The binding site on this Bro-N domain-containing protein from Gammaproteobacteria poses a problem of mixed chemistry. Its helices present aromatic and aliphatic side chains, with acids and bases close by, so a binder must cover nonpolar surface without stranding polar groups away from water. The binder here is a helical miniprotein of 67 residues. Every structure described, and every gain or loss in binding, is a computational estimate and not a measurement.

Target sequence: MTTFLNAELKANNNPFSYSNTEINTAIDENGDAFFVAKEVFDALEIAWRGTKSLQKLPETWRAIRSFRTPSGTQETIFINEPALYMIAFRSNKPEAVKFTQWVCEEVLPSIRKQGYFGTLPAKDLIALRNQKIKLIQELVNCRDQFAKSAYITTLRNICNQLGEPMPNTELLGQQLELGV

Starting binder: MSASEIQVEAVARWFVEYYGPERALERAQALREVFEPEAEEMDDEDKERMREMVESLLKAVEELAAQ

The two are predicted to dock like this:
């Protein structure tokens, strides 16, 4: 169970797209997932009334953090995974059902694989980093499109397990300037 | 399956997949303990629906954990 009031949140770089909305997420030092509350309400087609919409939730299930928007930096309310379930379970509309499925099948697994403070033993982390380096070396020299695609998929999985961003694969095959 | 059963199944599969069979039940029980105080502030219909959903989640996790 996630309990926090002043936990440090690391916002994910990439929002998750659902229907006609995007849901920004964050992760804390324990690897627990957080969601922008308004965007969850929007995705569920439930009216968002600010903090009043969350009055019945424990304060430890939410966090207020500064978040950059097109209109400037605003205080943004994040909710944790239990809060998301509670809100979604109150509705039996098909949209809430599909949202719950999507979160459990795509969003949460993706966030957990990224893991900010991973729980892997140091030996396993070192092994994964070595595999990442070796796979990048294989990618640099790979000429076969099928193998390249498979290597990219494997690299993505390793980066998610390490909690690291995927390298920019658009740079594959580009050589550094002479003298580096 | 009803709408609520589909939601419960999705959460239960996520719990078992992420926490493993042994810990998934513990996490579902912890979730119930967080929901119980909040349910007291709901109207009777919402309170009963939430309670049934939580109990269904516990049952689904137990069944999935037992394989």
């Amino acid at each position: 169970m996630t309990t926090f009031l002043n936990a440090e949140l690391k916002a994910n770089n990439n929002p998750f797209s659902y229907s006609n909305t995007e849901i920004n997420t964050a992760i804390d030092e324990n690897g627990d997932a957080f969601f922008v509350a308004k965007e969850v309400f929007d995705a569920l087609e439930i009216a968002w009334r600010g903090t009043k919409s969350l009055q019945k939730l424990p304060e430890t299930w939410r966090a207020i953090r500064s978040f950059r928007t097109p209109s400037g930096t605003q205080e943004t309310i994040f909710i944790n995974e239990p809060a998301l379930y509670m809100i979604a379970f109150r509705s039996n509309k098909p949209e809430a059902v599909k949202f719950t499925q999507w979160v459990c099948e795509e969003v949460l697994p993706s966030i957990r694989k990224q893991g900010y403070f991973g729980t892997l033993p140091a030996k396993d982390l070192i092994a994964l980093r070595n595999q990442k380096i070796k796979l990048i070396q294989e990618l640099v020299n790979c000429r076969d499109q099928f193998a390249k695609s498979a290597y990219i998929t494997t690299l993505r999985n390793i980066c998610n397990q390490l909690g690291e961003p995927m390298p920019n694969t658009e740079l594959l095959g580009q050589q550094l300037e002479l003298g580096v | 399956m009803s709408a609520s059963e589909i939601q419960v199944e999705a959460v239960a599969r996520w719990f078992v997949e992420y926490y493993g069979p042994e810990r998934a039940l513990e996490r579902a029980q912890a979730l119930r303990e967080v929901f119980e105080p909040e349910a007291e502030e709901m109207d009777d219909e919402d309170k009963e629906r939430m309670r049934e959903m939580v109990e269904s989640l516990l049952k689904a996790v137990e069944e999935l954990a037992a394989q």

At the outset, the binder's first helix lies against target residues including Tyr85, Phe89, Val97 and Cys104. Its second helix reaches the target's Lys56, Pro58, Trp61, Pro82 and Met86, and its third meets the target's Met86, Phe89 and Arg90. Each mutant is made from the running best, initially this starting design.

## Mutant 1: position 38

The Glu38 to Lys variant is predicted to bind the target far worse than the starting design. Glu38, in the binder's second helix, rests against target Lys56, whereas the mutant cannot be placed reliably on the target. Setting one positive charge beside another is a plausible cause. The edit is dropped.

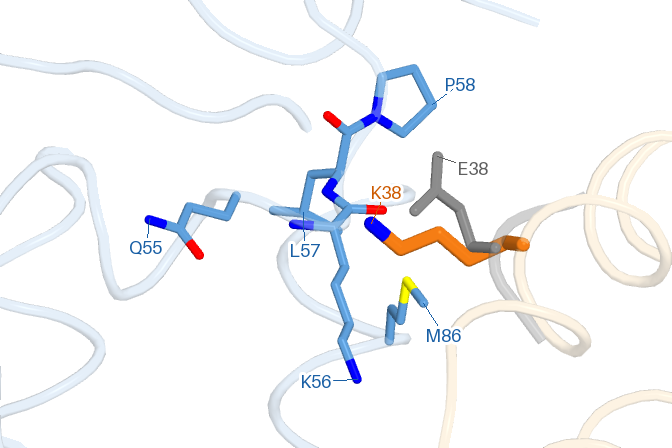
Glu38 to Lys, with the old side chain in gray, the new one in orange, and target residues including Lys56, Leu57 and Met86 in blue. Dashes in these pictures mark polar contacts in a single prediction; the text counts only contacts that most of the models share.

## Mutant 2: positions 7, 14 and 34

For Gln7 to Phe, Trp14 to Tyr and Val34 to Phe together, the computed call is far worse. In the binder's first helix, Gln7 hydrogen-bonds to target Thr100 and the backbone of target Ala88 and Ala96, while Trp14 bonds to target Glu81 and Tyr85. Val34, in the second helix, touches target Pro58 and Trp61.

No dependable binding mode survives the edits. A phenyl ring cannot replace the hydrogen bonds of an amide, but the blame cannot be divided among the three changes. The starting design stays.

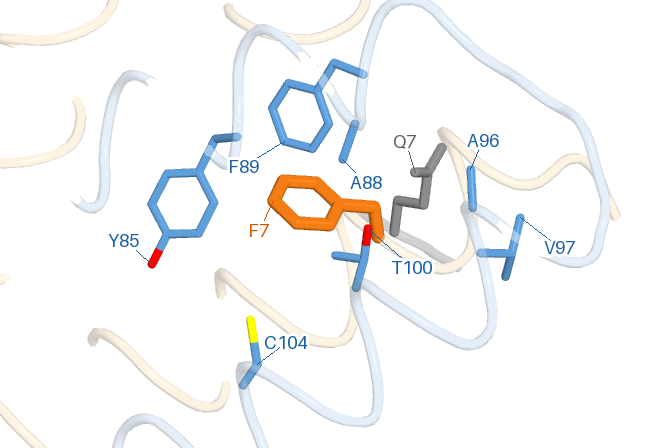
Gln7 to Phe among target Ala88, Phe89, Ala96, Val97 and Thr100.

## Mutant 3: position 31

Leu31 to Met yields a binder expected to grip the target more firmly than the running best. From the second helix, leucine touches only target Pro82, while methionine also reaches target Tyr85, Met86 and Phe89. Its longer, unbranched chain probably follows this nonpolar surface more closely.

Contacts shift elsewhere too. Binder Tyr19 gains a hydrogen bond to target Glu81, and binder Arg23 and Arg27 form salt bridges with target Asp32. Binder Trp14 loses its bond to target Tyr85, and binder Glu41 leaves target Lys56. This mutant becomes the running best.

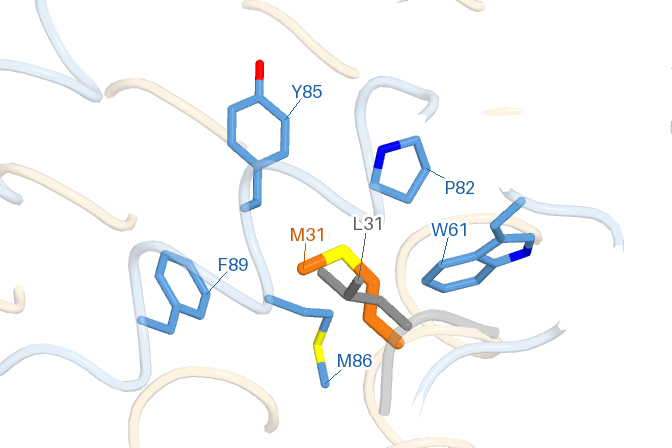
Leu31 to Met with target Trp61, Pro82, Tyr85, Met86 and Phe89.

## Mutant 4: position 35

In terms of predicted binding, Phe35 to Thr makes the binder far inferior to the running best. This second-helix ring lies on target Met86, and threonine keeps no lasting contact, presumably because it is too short and polar. Although binder Trp14 recovers contacts with target Glu81 and Tyr85, salt bridges from binder Arg23 to target Asp32 and from binder Glu40 to target Arg90 disappear. So does a hydrogen bond from the backbone of binder Ala39 to target Lys56. Phe35 is kept.

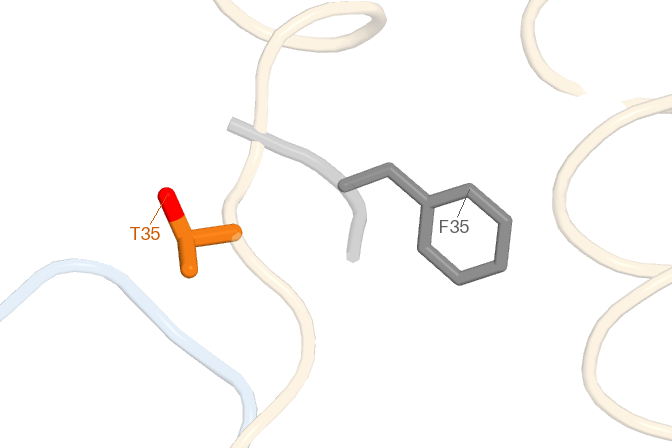
Phe35 to Thr, with no target residue near enough to be drawn.

## Mutant 5: position 42

The modeled complex suggests that Met42 to Leu loosens binding relative to the running best. From a binder loop, methionine leans on target Arg90, which the shorter, branched leucine only grazes. Binder Pro37 and Glu38 pick up contacts, but the links from binder Ala39 to target Lys56 and binder Glu40 to target Arg90 are lost. Reach may matter here as well as hydrophobicity, and Met42 stays.

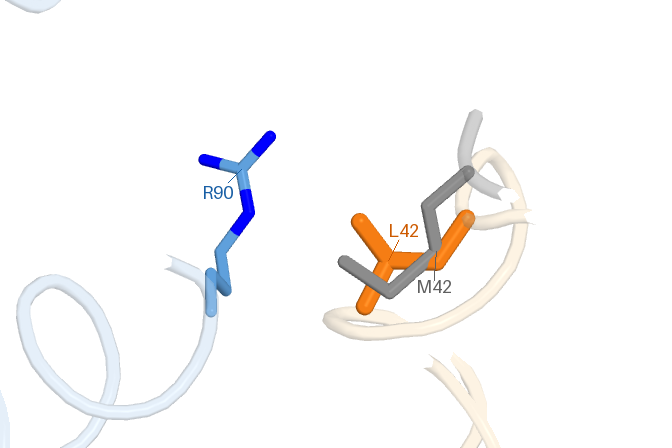
Met42 to Leu beside target Arg90.

## Mutant 6: position 40

The Glu40 to Arg variant is predicted to bind worse than the running best. Glutamate, late in the binder's second helix, pairs with target Arg90. Arginine finds no steady partner, and the backbone bond from binder Ala39 to target Lys56 also goes. The charge reversal likely turns an attraction into a repulsion, and it is not carried forward.

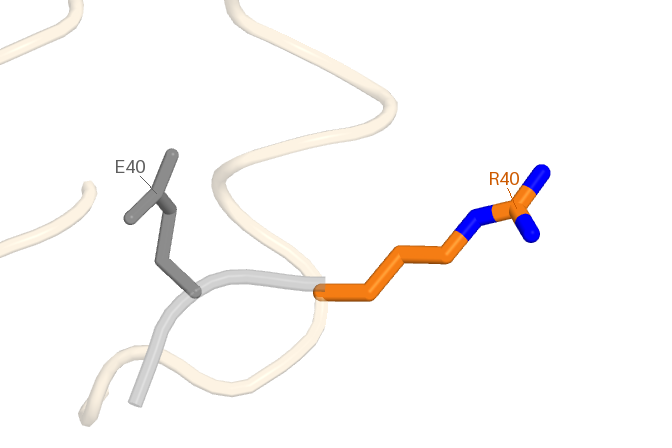
Glu40 to Arg, with no target residue within drawing range.

## Mutant 7: positions 18, 19 and 34

For Tyr18 to Asn, Tyr19 to His and Val34 to Thr, the computed call is far worse than the running best. Beforehand, binder Tyr18 brushes target Arg112, binder Tyr19 bonds to target Glu81, and binder Val34 sits against target Pro58 and Trp61. Afterward the binder's placement is uncertain. Histidine may fall short of the acid, and threonine brings a hydroxyl to a nonpolar patch, but neither effect is isolated. All three edits are discarded.

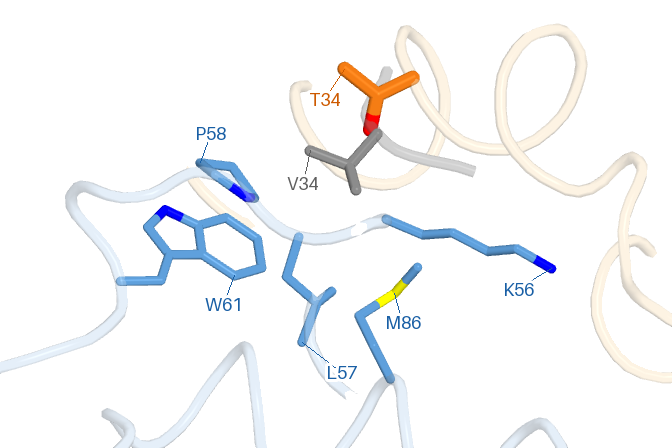
Val34 to Thr near target Leu57, Pro58, Trp61 and Met86.

## Mutant 8: positions 16, 18 and 42

Combining Val16 to Tyr, Tyr18 to Asn and Met42 to Leu yields a binder expected to hold the target far less firmly than the running best. Binder Val16 has no regular target contact, Tyr18 has only a marginal one, and Met42 rests on target Arg90. The mutant has no well-defined position on the target. Leu42 is already unfavorable alone, and the contacts do not explain the larger drop here. The running best is unchanged.

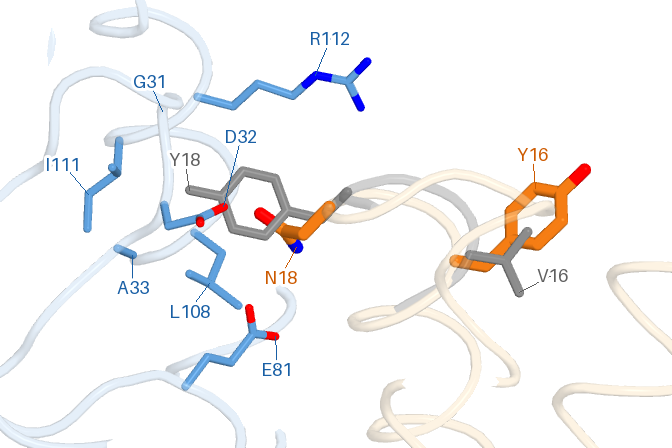
Tyr18 to Asn and Val16 to Tyr with target Asp32, Glu81, Leu108 and Arg112.

## Mutant 9: position 7

As far as modeled binding goes, Gln7 to Met leaves the binder far inferior to the running best. The glutamine lies against target Phe89 and Val97 while bonding to target Thr100 and the backbone of target Ala96. With methionine, no reliable complex emerges. Since the two side chains are similar in size, the likely loss is the amide, which satisfies polar groups in otherwise nonpolar surroundings. Gln7 is retained.

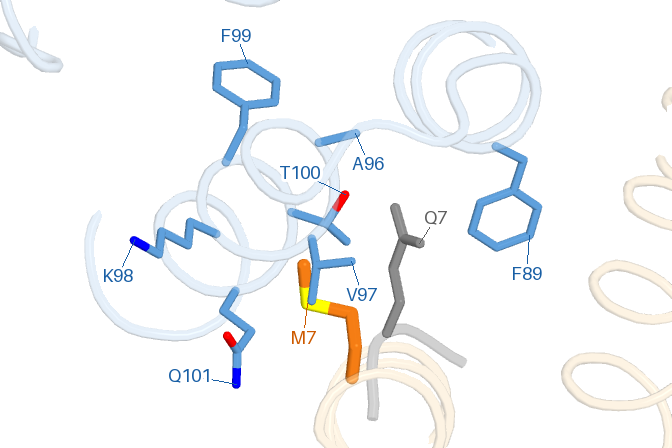
Gln7 to Met beside target Phe89, Ala96, Val97 and Thr100.

## Mutant 10: positions 7, 30 and 50

Modeling suggests that Gln7 to Gly, Ala30 to Pro and Met50 to Phe greatly loosen binding versus the running best. Besides the bonds of binder Gln7, the edits put at stake the contact of binder Ala30 with target Trp61 and those of third-helix Met50 with target Met86, Phe89 and Arg90. The mutant cannot be docked with confidence. Glycine removes the amide, glycine and proline both tend to weaken helices, and phenylalanine is stiffer than methionine, so any of them could contribute. None is kept.

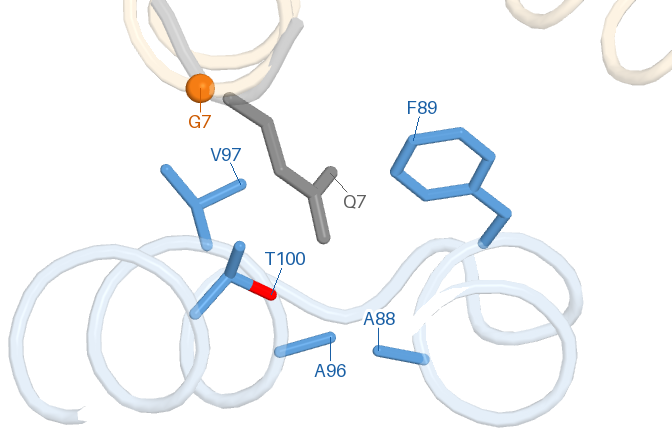
Gln7 to Gly with target Ala88, Phe89, Ala96, Val97 and Thr100.

## Mutant 11: positions 11, 15 and 31

The variant with Val11 to Trp, Phe15 to Lys and Met31 to Phe is predicted to bind far worse than the running best. All three original binder residues touch target Tyr85, and Val11 and Met31 also touch target Phe89. No trustworthy arrangement replaces this cluster. Two bulkier side chains and a new charge plausibly disrupt its fit, though their separate effects are unknown. The running best stands.

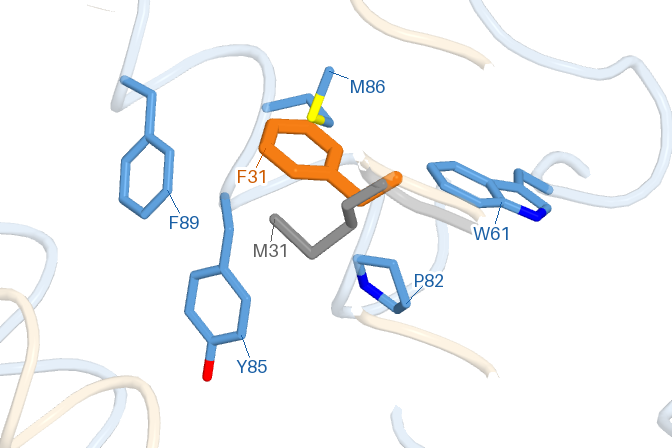
Met31 to Phe among target Trp61, Pro82, Tyr85, Met86 and Phe89.

## Mutant 12: positions 14, 19 and 27

For Trp14 to Ala, Tyr19 to His and Arg27 to Glu, the predicted verdict is far worse than the running best. Binder Trp14 covers target Cys104, Leu108 and Pro109, while binder Tyr19 and Arg27 engage target Glu81 and Asp32 respectively. The mutant's binding mode is unresolved. It gives up a large ring, alters a hydrogen-bond donor and sets acid against acid, so no single cause can be assigned. The edits are dropped.

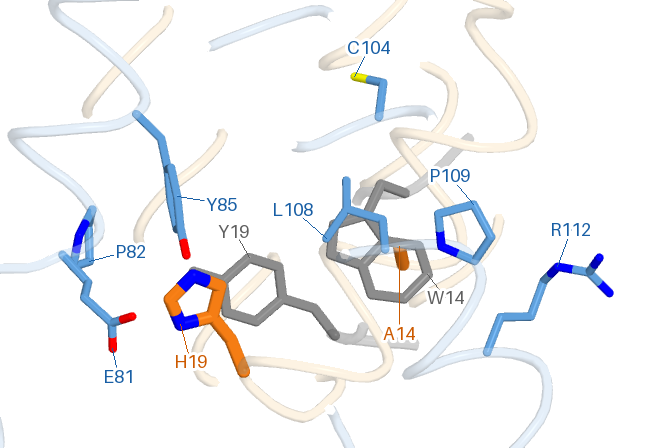
Trp14 to Ala and Tyr19 to His with target Glu81, Tyr85, Cys104, Leu108 and Pro109.

## Mutant 13: position 19

Tyr19 to Arg yields a binder computed to grip the target far less firmly than the running best. This first-helix tyrosine both lies against target Glu81 and hydrogen-bonds to it. Arginine might seem a natural partner for the acid, yet the mutant finds no convincing placement. The shape of the ring and the position of its hydroxyl may count for more than opposite charge. Tyr19 stays.

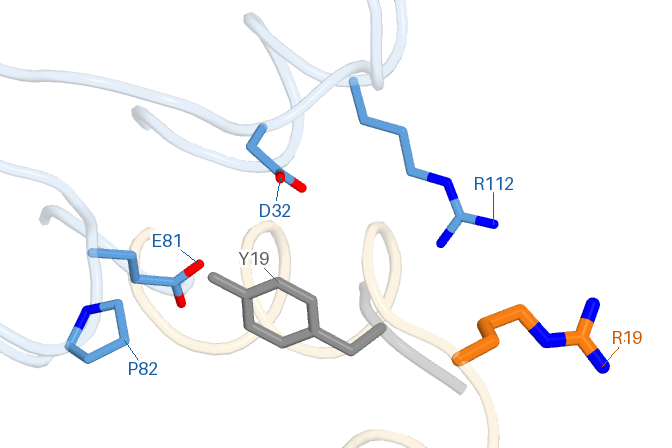
Tyr19 to Arg near target Asp32, Glu81, Pro82 and Arg112.

## Mutant 14: positions 14, 18 and 38

In terms of predicted binding, Trp14 to Ala, Tyr18 to Asn and Glu38 to Ile make the binder superior to the running best. Binder Ala14 keeps only the contact with target Cys104, and binder Asn18 turns a glancing touch on target Arg112 into a hydrogen bond. Binder Glu38 has no steady contact in the running best, but Ile38 nestles against target Lys56, Leu57, Met86 and Arg90, and its backbone bonds to that arginine. The links from binder Ala39 to target Lys56 and binder Glu40 to target Arg90 are lost.

Lysine and arginine have long hydrocarbon stems, which may explain why isoleucine suits this basic patch. The gain nevertheless belongs to the three edits jointly. Ala14 and Asn18 both appear in earlier unfavorable combinations, so a poor combination need not condemn each member. This mutant becomes the running best.

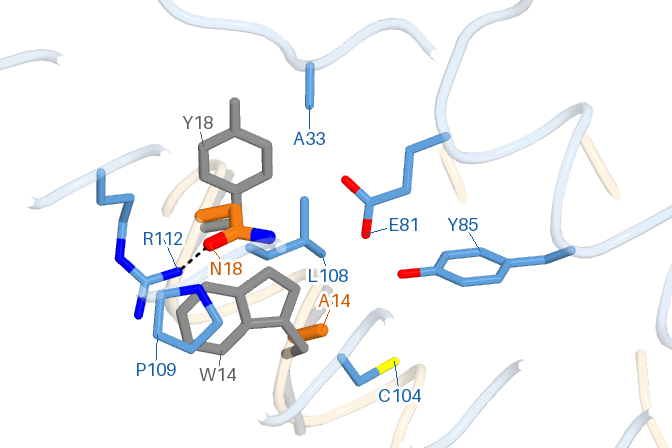
Trp14 to Ala and Tyr18 to Asn with target Glu81, Cys104, Leu108 and Arg112.

## Mutant 15: position 3

The model suggests that Ala3 to Pro sharply loosens binding versus the running best. Binder Ala3 only skims target Val97, so that contact hardly explains why the mutant lacks a reliable placement. Proline may disturb the start of the helix that carries Gln7. The edit is discarded.

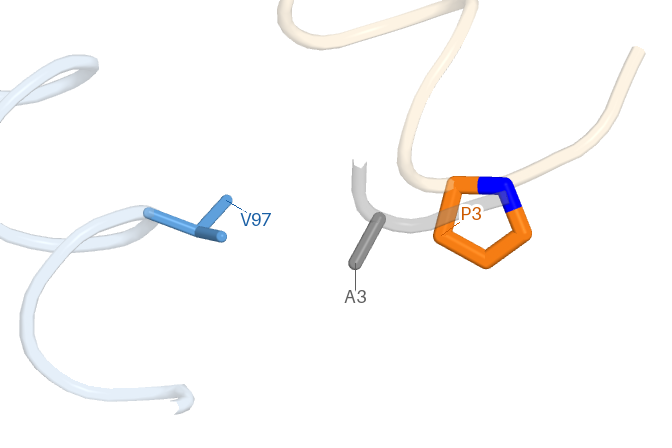
Ala3 to Pro beside target Val97.

## What the site asks of a binder

The overall best is mutant 14, which carries Leu31 to Met, Trp14 to Ala, Tyr18 to Asn and Glu38 to Ile. It is predicted to bind far better than the starting design, and its interface is modeled with confidence.

Final binder: MSASEIQVEAVARAFVENYGPERALERAQAMREVFEPIAEEMDDEDKERMREMVESLLKAVEELAAQ

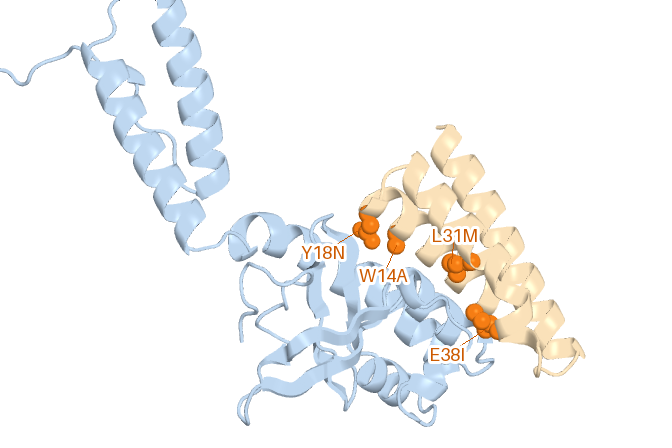
The whole final complex, with the target in pale blue, the binder in pale orange and side chains that differ from the start as orange spheres.

The predictions favor a fitted nonpolar center over target Tyr85, Met86 and Phe89, supplied by binder Val11, Phe15, Met31, Met50 and Met53, with binder Val34 on target Pro58 and Trp61. Flexible methionine is preferred to leucine at binder positions 31 and 42. Phenylalanine is preferred to threonine at 35, although it shows no steady target contact in the final complex. Nonpolar Ile38, small Ala14 and hydrogen-bonding Asn18 are favored as a set.

Around that center, the predictions favor specific polar partners: the amide of binder Gln7 for target Ala96 and Thr100, the phenol of binder Tyr19 for target Glu81, and binder Arg23 and Arg27 for target Asp32. Binder Arg49 bonds to the target backbone from Phe89 to Ser91, and binder Glu40 ends up paired with target Lys56. The predictions disfavor positive charge at binder positions 19, 38 and 40, loss of the amide at 7, and proline at 3. Extra bulk or charge in the nonpolar center also looks risky, though that evidence comes only from combined edits.